Engineer: Which surface does the binder cover? The target is the ribonuclease P protein component from Alloalcanivorax: MVHRSALPDSPSLSFTRDQRLLGGDQFRAVFDAPDFRVSDRYILILARRNNLPQARLGLVVGRRRARRAVDRGAIKRRAREQFRLRQHALAGLDLIVLLRAPCPPDGGRSATPLLASLLDKLLAKRQQD

The starting 91-residue minibinder is: EEYDLEPNESVIKMIIRYLKFRLEVMKENDIEVDEEEYKALRKAVKKGNFTAKKVKNKRDGFILAKIRAPGGKTFVINISLLKELLDDEEE

The two are predicted to dock like this:
């Protein structure tokens, strides 16, 4: 029995632990020497080519920019969702999504359109490269 | 087109703020940290064991720092992000 509808999208777009950017060296490589950068007032996305058949995501949402843990969690969940929806298009990139300024405490709702716009802009930059 | 930047106190300060910010971000987000590496890079930068260049071959300039750590390792970092991040530091 597998047909619970709690998922917003098709099960074929799952987010697995192989798609997490948790190693120190991997994180530092993207942070120190990104191949692509897109940003707005609230969010910065850095990306670096990884020579893998998949994309990986690292999330940076700190207390200074999202004081409550529930807000940090909500923003992270929305970032994972927007990444997951684009994971095949993002293949071959390691990404860091960083909250650079405080967002409204709205459960991450305002972050979703910003994340979507920036990820689409990143993909456009990659296509030109 | 690239310009060499003098390793003056202002450039040293920028690189150290970047390294410190990166370390703090990694710790806060449970990413593996190498504090010994951080300390070695900070010391190398304070002693001027780095070169820095401003690169203008694109729309926005980049500041690249090449830091020579003990043991012959060279670390290349793009510190242009510091400007975007520091806007939050001047509260």
């Amino acid at each position: 029995m597998v047909h619970r509808s709690a998922l917003p999208d098709s099960p074929s777009l799952s987010f697995t632990r192989d798609q997490r950017l948790l190693g120190g060296d991997q994180f530092r490589a993207v942070f120190d020497a990104p191949d692509f950068r897109v940003s707005d007032r609230y969010i910065l996305i850095l990306a670096r080519r990884n020579n893998l058949p998949q994309a990986r995501l690292g999330l940076v949402v700190g207390r200074r920019r999202a004081r409550r843990a529930v807000d940090r969690g909500a923003i992270k969940r929305r970032a994972r969702e927007q990444f997951r929806l684009r994971q095949h298009a993002l293949a071959g990139l390691d990404l860091i999504v960083l909250l650079r300024a405080p967002c409204p405490p709205d459960g991450g709702r305002s972050a979703t359109p910003l994340l979507a716009s920036l990820l689409d802009k990143l993909l456009a930059k990659r296509q030109q490269d | 087109e690239e310009y060499d930047l003098e390793p003056n106190e202002s450039v040293i300060k920028m690189i150290i703020r970047y390294l410190k910010f990166r370390l703090e971000v990694m710790k806060e987000n449970d990413i593996e940290v190498d504090e010994e590496e951080y300390k070695a890079l900070r010391k190398a930068v304070k002693k001027g064991n780095f070169t820095a260049k401003k690169v203008k071959n694109k729309r926005d300039g980049f500041i690249l720092a090449k830091i020579r750590a003990p043991g012959g390792k060279t670390f290349v970092i793009n510190i242009s992000l510091l400007k975007e991040l520091l806007d939050d530091e001047e509260e």

Analyst: It covers a target helix carrying Phe27, Arg28, Phe31 and Asp32, neighboring strands, and arginine-rich loops. All structures and binding outcomes here are computational estimates, and none has been measured.

Engineer: Each step modifies the parent, the best design so far. What do E32K and E91I do to binding?

Analyst: Predicted binding holds steady, so the parent stays. Both are loop positions: 32 only grazes the target around Leu22, before and after, and 91 has no lasting contact.

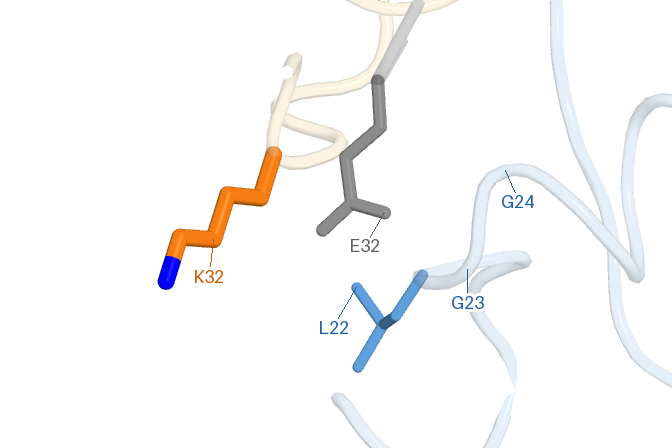
E32K near target Leu22, Gly23 and Gly24, with the old side chain gray, the new orange and target residues blue. Throughout, dashed lines are the polar contacts of just the one model drawn; the discussion ignores those that don't recur across predictions.

Engineer: Are F62D and L81Q an upgrade?

Analyst: Yes, a predicted upgrade, and both carry forward. In binder helix 3, Leu81 lies against target Arg37, Leu44 and Leu46; glutamine trades Leu44 for Pro34 and hydrogen-bonds to Arg37. Strand position 62, previously uninvolved, brings an acid near that arginine. Both plausibly suit its positive charge.

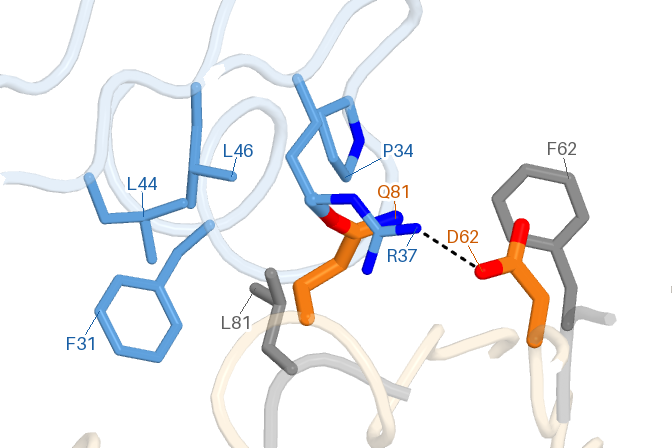
L81Q and F62D with target Pro34, Arg37, Leu44 and Leu46.

Engineer: What does D87P do to affinity?

Analyst: It raises predicted affinity and is kept. The loop aspartate has no stable contact, and proline merely brushes target Arg65. Contacts explain little; proline may stiffen the loop.

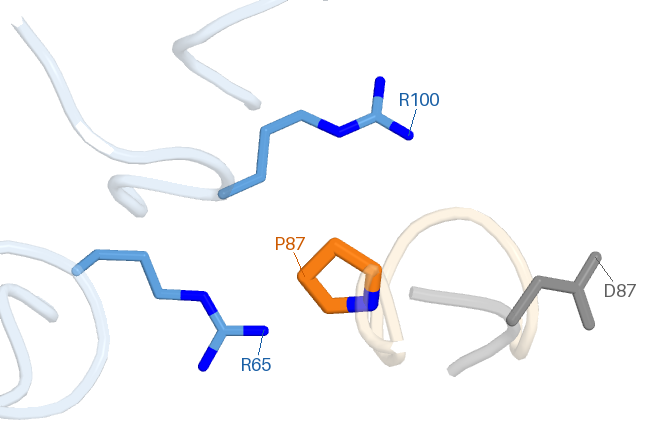
D87P near target Arg65 and Arg100, with the old binder overlaid on the new pose.

Engineer: If built, would the E28Q, E84A variant beat the parent?

Analyst: Probably not; it is predicted to fall short. Position 28, in binder helix 1, makes only glancing contact either way. In helix 3, Ala84 touches target Arg37 but gives up glutamate's salt bridge to Arg100, a plausible cost.

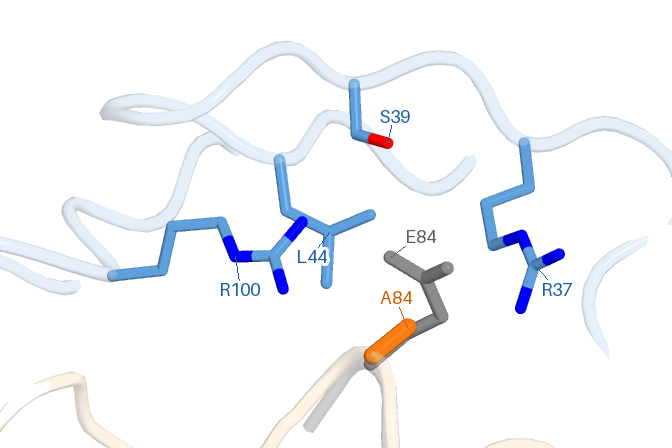
E84A with target Arg37, Leu44 and Arg100.

Engineer: Are R22Y and V25I in helix 1 worth making?

Analyst: Probably not; predicted binding falls sharply. Tyr22 replaces arginine's salt bridge to target Asp32 with a hydrogen bond, while Ile25 keeps valine's contacts with target Phe27 and Val60. Binder Tyr18 and Ile77 lose contacts with Asp32, so the new shapes may disturb the fit.

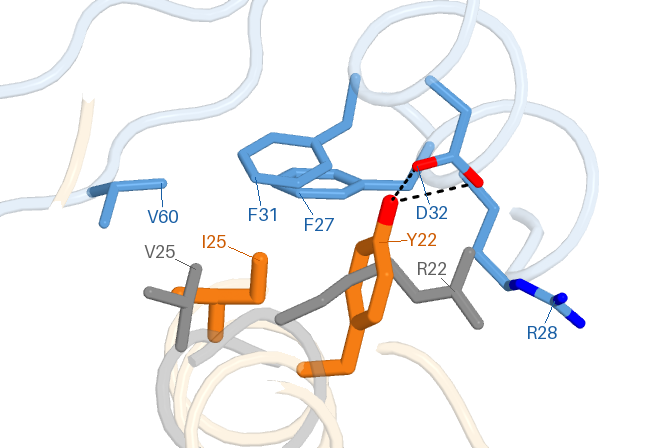
R22Y and V25I with target Phe27, Arg28, Phe31, Asp32 and Val60.

Engineer: Identify the impact of M26F and V76I.

Analyst: Predicted binding strength increases, and both stay. In helix 1, Phe26 retains methionine's contacts with target Phe27 and Arg28 and exchanges Gly24 for Phe31. An aromatic ring plausibly suits those phenylalanines. Strand position 76 still only skims the target near Asp32.

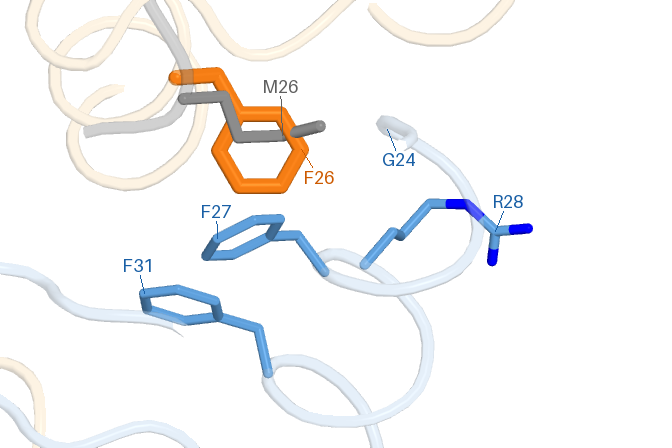
M26F with target Gly24, Phe27, Arg28 and Phe31.

Engineer: What do R22M, D60S and L85A do to binding?

Analyst: They strengthen predicted binding, giving a new parent with a shifted pose. Met22 forfeits the salt bridge to target Asp32, but removes a positive charge beside Arg28 and lies against Phe27 and Phe31. In helix 3, Ala85 keeps target Phe31 and swaps Leu44 for Leu98. Loop residue Ser60 gains a faint contact with target Arg37. Their individual contributions cannot be separated.

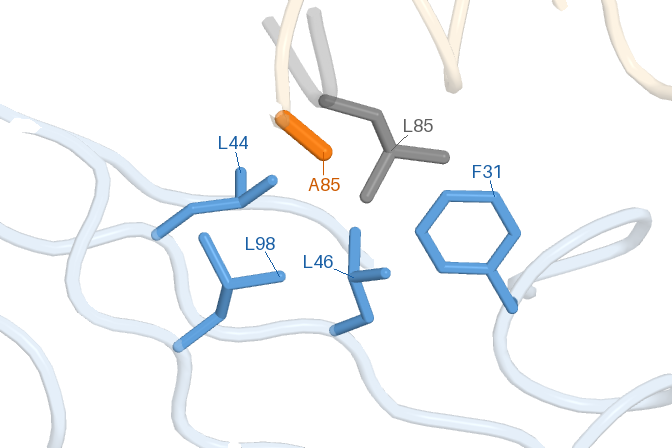
L85A with target Phe31, Leu44, Leu46 and Leu98.

Engineer: Do F75Q and I77M upgrade the parent?

Analyst: Yes, the prediction improves, and both are retained. In this binder strand, 75 stays off the target and 77 still grazes target Asp32, so contacts leave the gain unexplained.

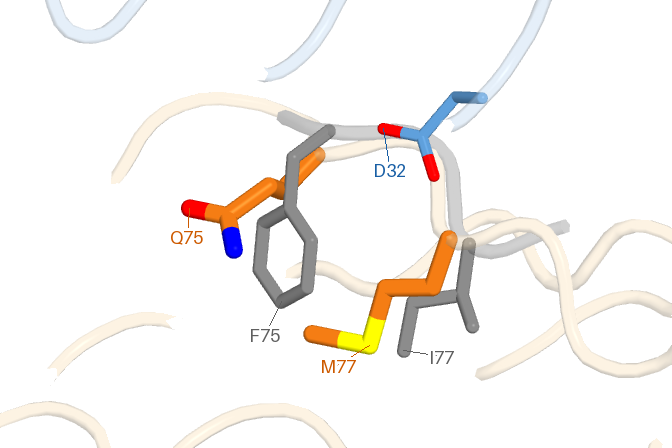
I77M and F75Q near target Asp32.

Engineer: How do I31E, I76N and L82M affect affinity?

Analyst: They greatly lower predicted affinity. Binder loop residue Ile31 nestles against target Leu22, Gly23 and Phe27. Glutamate hydrogen-bonds to Gly23's backbone but loses Phe27, and its charge may suit this nonpolar spot poorly. Asn76 remains peripheral, while Met82 in helix 3 leans more closely on target Phe31.

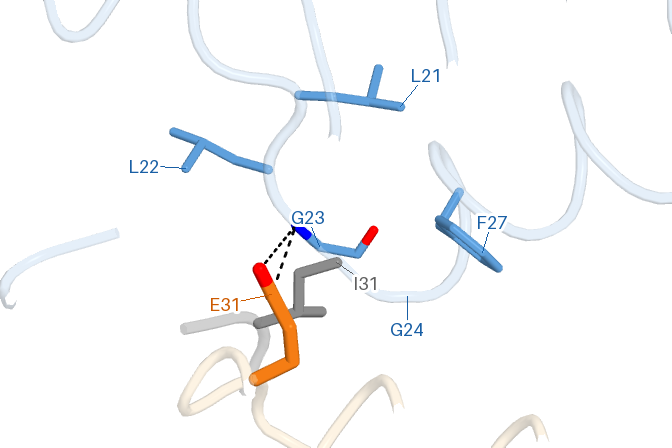
I31E with target Leu22, Gly23 and Phe27.

Engineer: Would a variant with E1Q, V25A and Q81V beat the parent?

Analyst: Probably not; they are predicted to be even, so the parent stands. Position 1 stays off the interface, and Ala25 keeps target Phe27 and Val60. Val81 loses glutamine's hydrogen bonds to target Arg37 and the Phe31 backbone, but adds contact with Pro34, perhaps compensating.

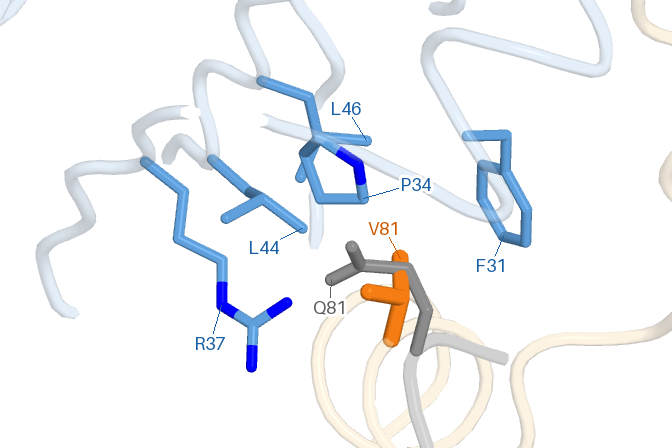
Q81V with target Phe31, Pro34, Arg37 and Leu46.

Engineer: I'm considering Y18K and I76K. Worth it?

Analyst: Probably not; a large loss of binding is predicted. In helix 1, Tyr18 rests on target Phe31 and Asp32 and hydrogen-bonds to the latter. Lysine keeps Phe31 and forms a salt bridge to Asp32, but lacks the ring's broad surface. Lys76 remains marginal. Added positive charge may also suit this basic target poorly.

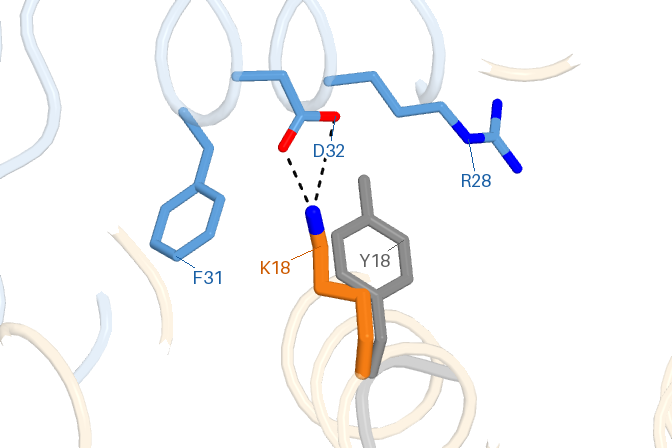
Y18K with target Arg28, Phe31 and Asp32.

Engineer: What is the impact of F21I, E28K and E84D?

Analyst: Predicted binding strength decreases. In helix 1, Phe21 reaches target Phe31, Val60 and Leu98, and isoleucine loses them all. Glu28 now pairs with target Lys76 and hydrogen-bonds to Val61's backbone; lysine does neither. The shorter Asp84 loses the salt bridge to target Arg100. Any of these could contribute.

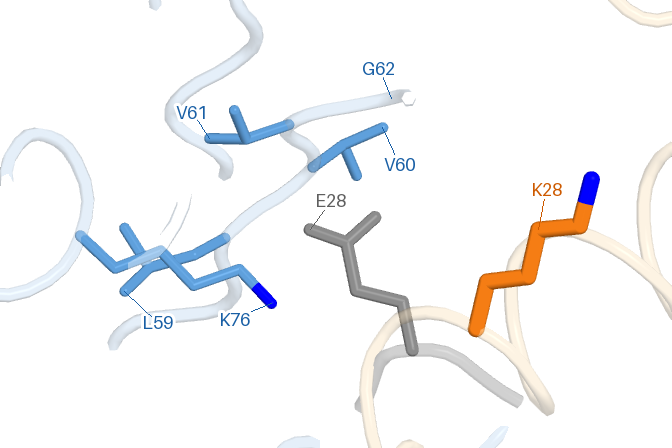
E28K with target Val60, Val61 and Lys76.

Engineer: What do E28F and I31H do to binding?

Analyst: They weaken predicted binding. Phe28 abandons target Val60, Val61 and Lys76 for Arg63. His31 hydrogen-bonds to target Leu21's backbone but loses isoleucine's nonpolar contacts, which may matter more.

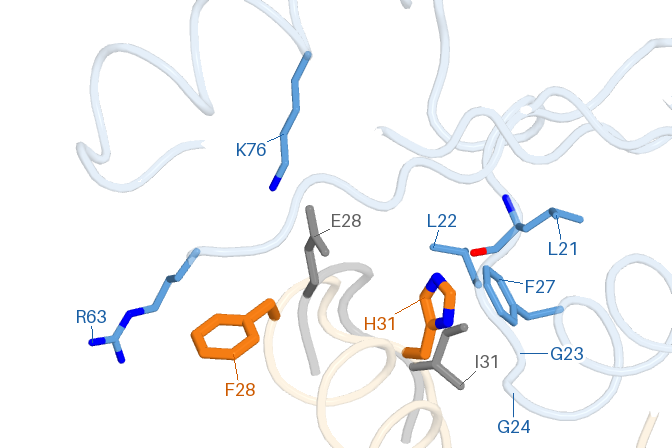
I31H and E28F with target Leu21, Phe27, Arg63 and Lys76.

Engineer: Are S60W and M77Y an upgrade?

Analyst: No, they are a large predicted downgrade. Position 60 shifts its light contact from target Arg37 to Pro34, and 77 moves from skimming Asp32 to pressing against Arg28. Binder Tyr18 loses its packing against Asp32, so the bulky rings may disrupt the fit.

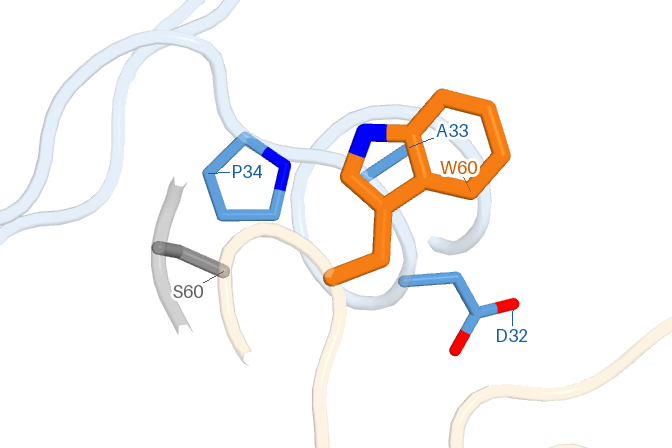
S60W near target Asp32, Ala33 and Pro34, with the old binder overlaid on the new pose.

Engineer: What do M77I, P87I and E89Y do to affinity?

Analyst: They lower predicted affinity. Position 77 still grazes target Asp32. In the binder's terminal loop, Ile87 loosens proline's contact with target Arg100, and Tyr89 touches Arg65 but loses glutamate's salt bridges to Arg64 and Arg65. That arginine cluster likely prefers an acid.

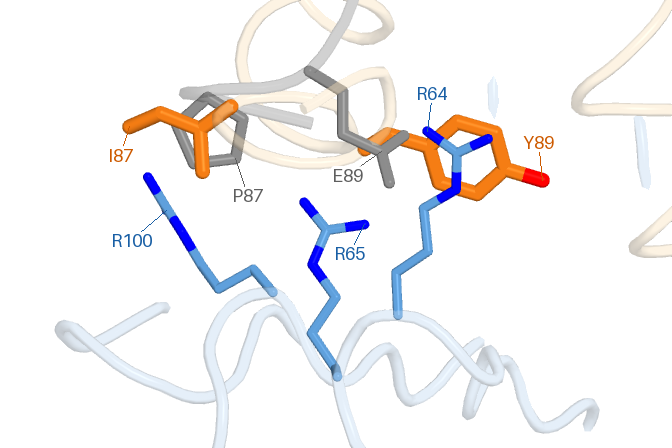
E89Y and P87I with target Arg64, Arg65 and Arg100.

Engineer: If built, would the E28N, I31L variant beat the parent?

Analyst: Probably not; a tie is predicted, and the parent stays. Leu31 preserves isoleucine's contacts with target Leu22 and Phe27. Asn28 loses all of glutamate's contacts, suggesting they are dispensable here, though new hydrogen bonds to target Gly24 and Arg28 may compensate.

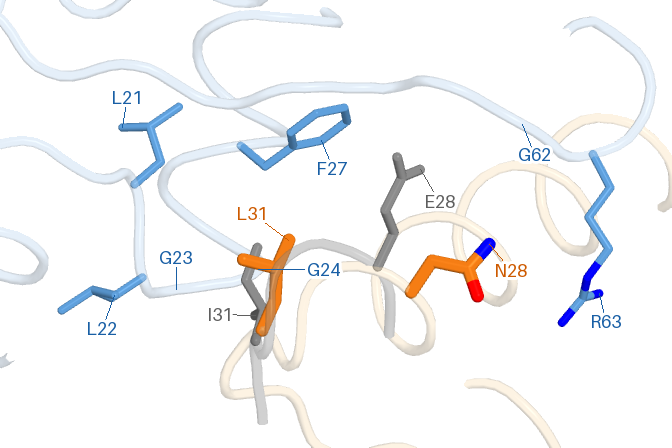
I31L and E28N with target Leu22, Gly24, Phe27 and Gly62.

Engineer: Are V25A and R59K worth making?

Analyst: Probably, yes. A gain in binding is predicted, and both are kept. Ala25 holds target Phe27 but releases Val60, while binder Glu28 and Asn29 gain contacts with target Gly62 and Gly58. A smaller residue may let helix 1 settle closer. However, V25A earlier belonged to a neutral step, and loop residue Lys59 drops arginine's salt bridge to target Asp35, so credit is uncertain.

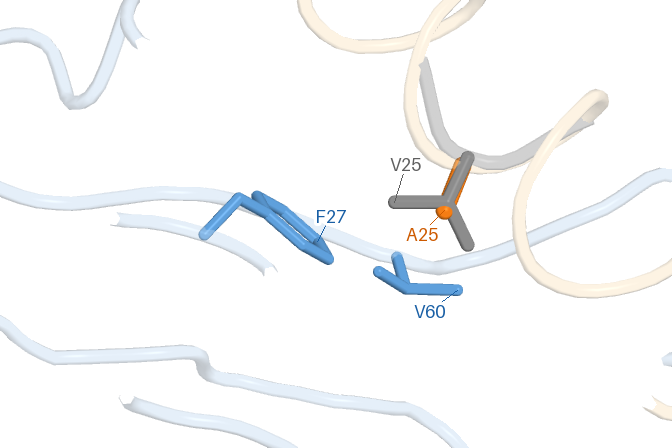
V25A with target Phe27 and Val60.

Engineer: Which design is best overall?

Analyst: That last one, with a confidently modelled interface and far better predicted binding than the start: EEYDLEPNESVIKMIIRYLKFMLEAFKENDIEVDEEEYKALRKAVKKGNFTAKKVKNKKSGDILAKIRAPGGKTQIMNISQLKEALPDEEE

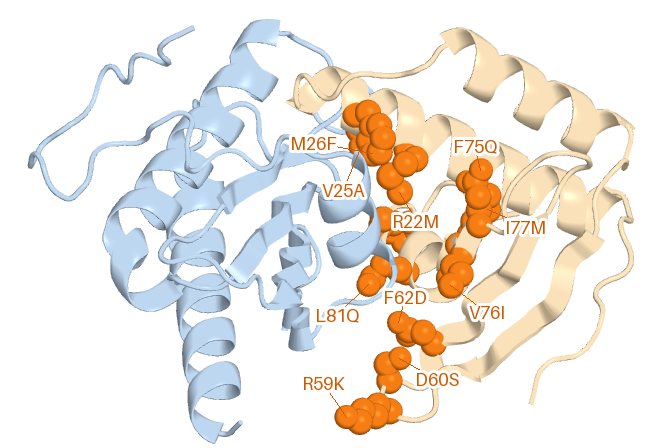
The final complex, with the target pale blue, the binder pale orange and side chains that differ from the start as orange spheres.

Engineer: What does this target want from a binder?

Analyst: The predictions favor nonpolar cover over target Phe27, Phe31, Val60 and Leu98. The binder supplies it with aromatics at 18, 21 and 26, methionine at 22, isoleucine or leucine at 31, and small alanines at 25 and 85. Tyr18 also hydrogen-bonds to target Asp32, and Gln81 to Phe31's backbone, though valine seems tolerated at 81.

Around that center, they favor binder acids facing target arginines: Asp62 at Arg37, Glu84 at Arg100, and Asp88 and Glu89 at the Arg64 and Arg65 loop, with proline at 87. Glu28 pairs with target Lys76 but appears replaceable by asparagine.

They disfavor polar residues at binder positions 31 and 76, lysine at 18, bulky rings at 22, 60 and 77, and losing glutamate at 84 or 89. Most substitutions come in groups, so these preferences remain inferences.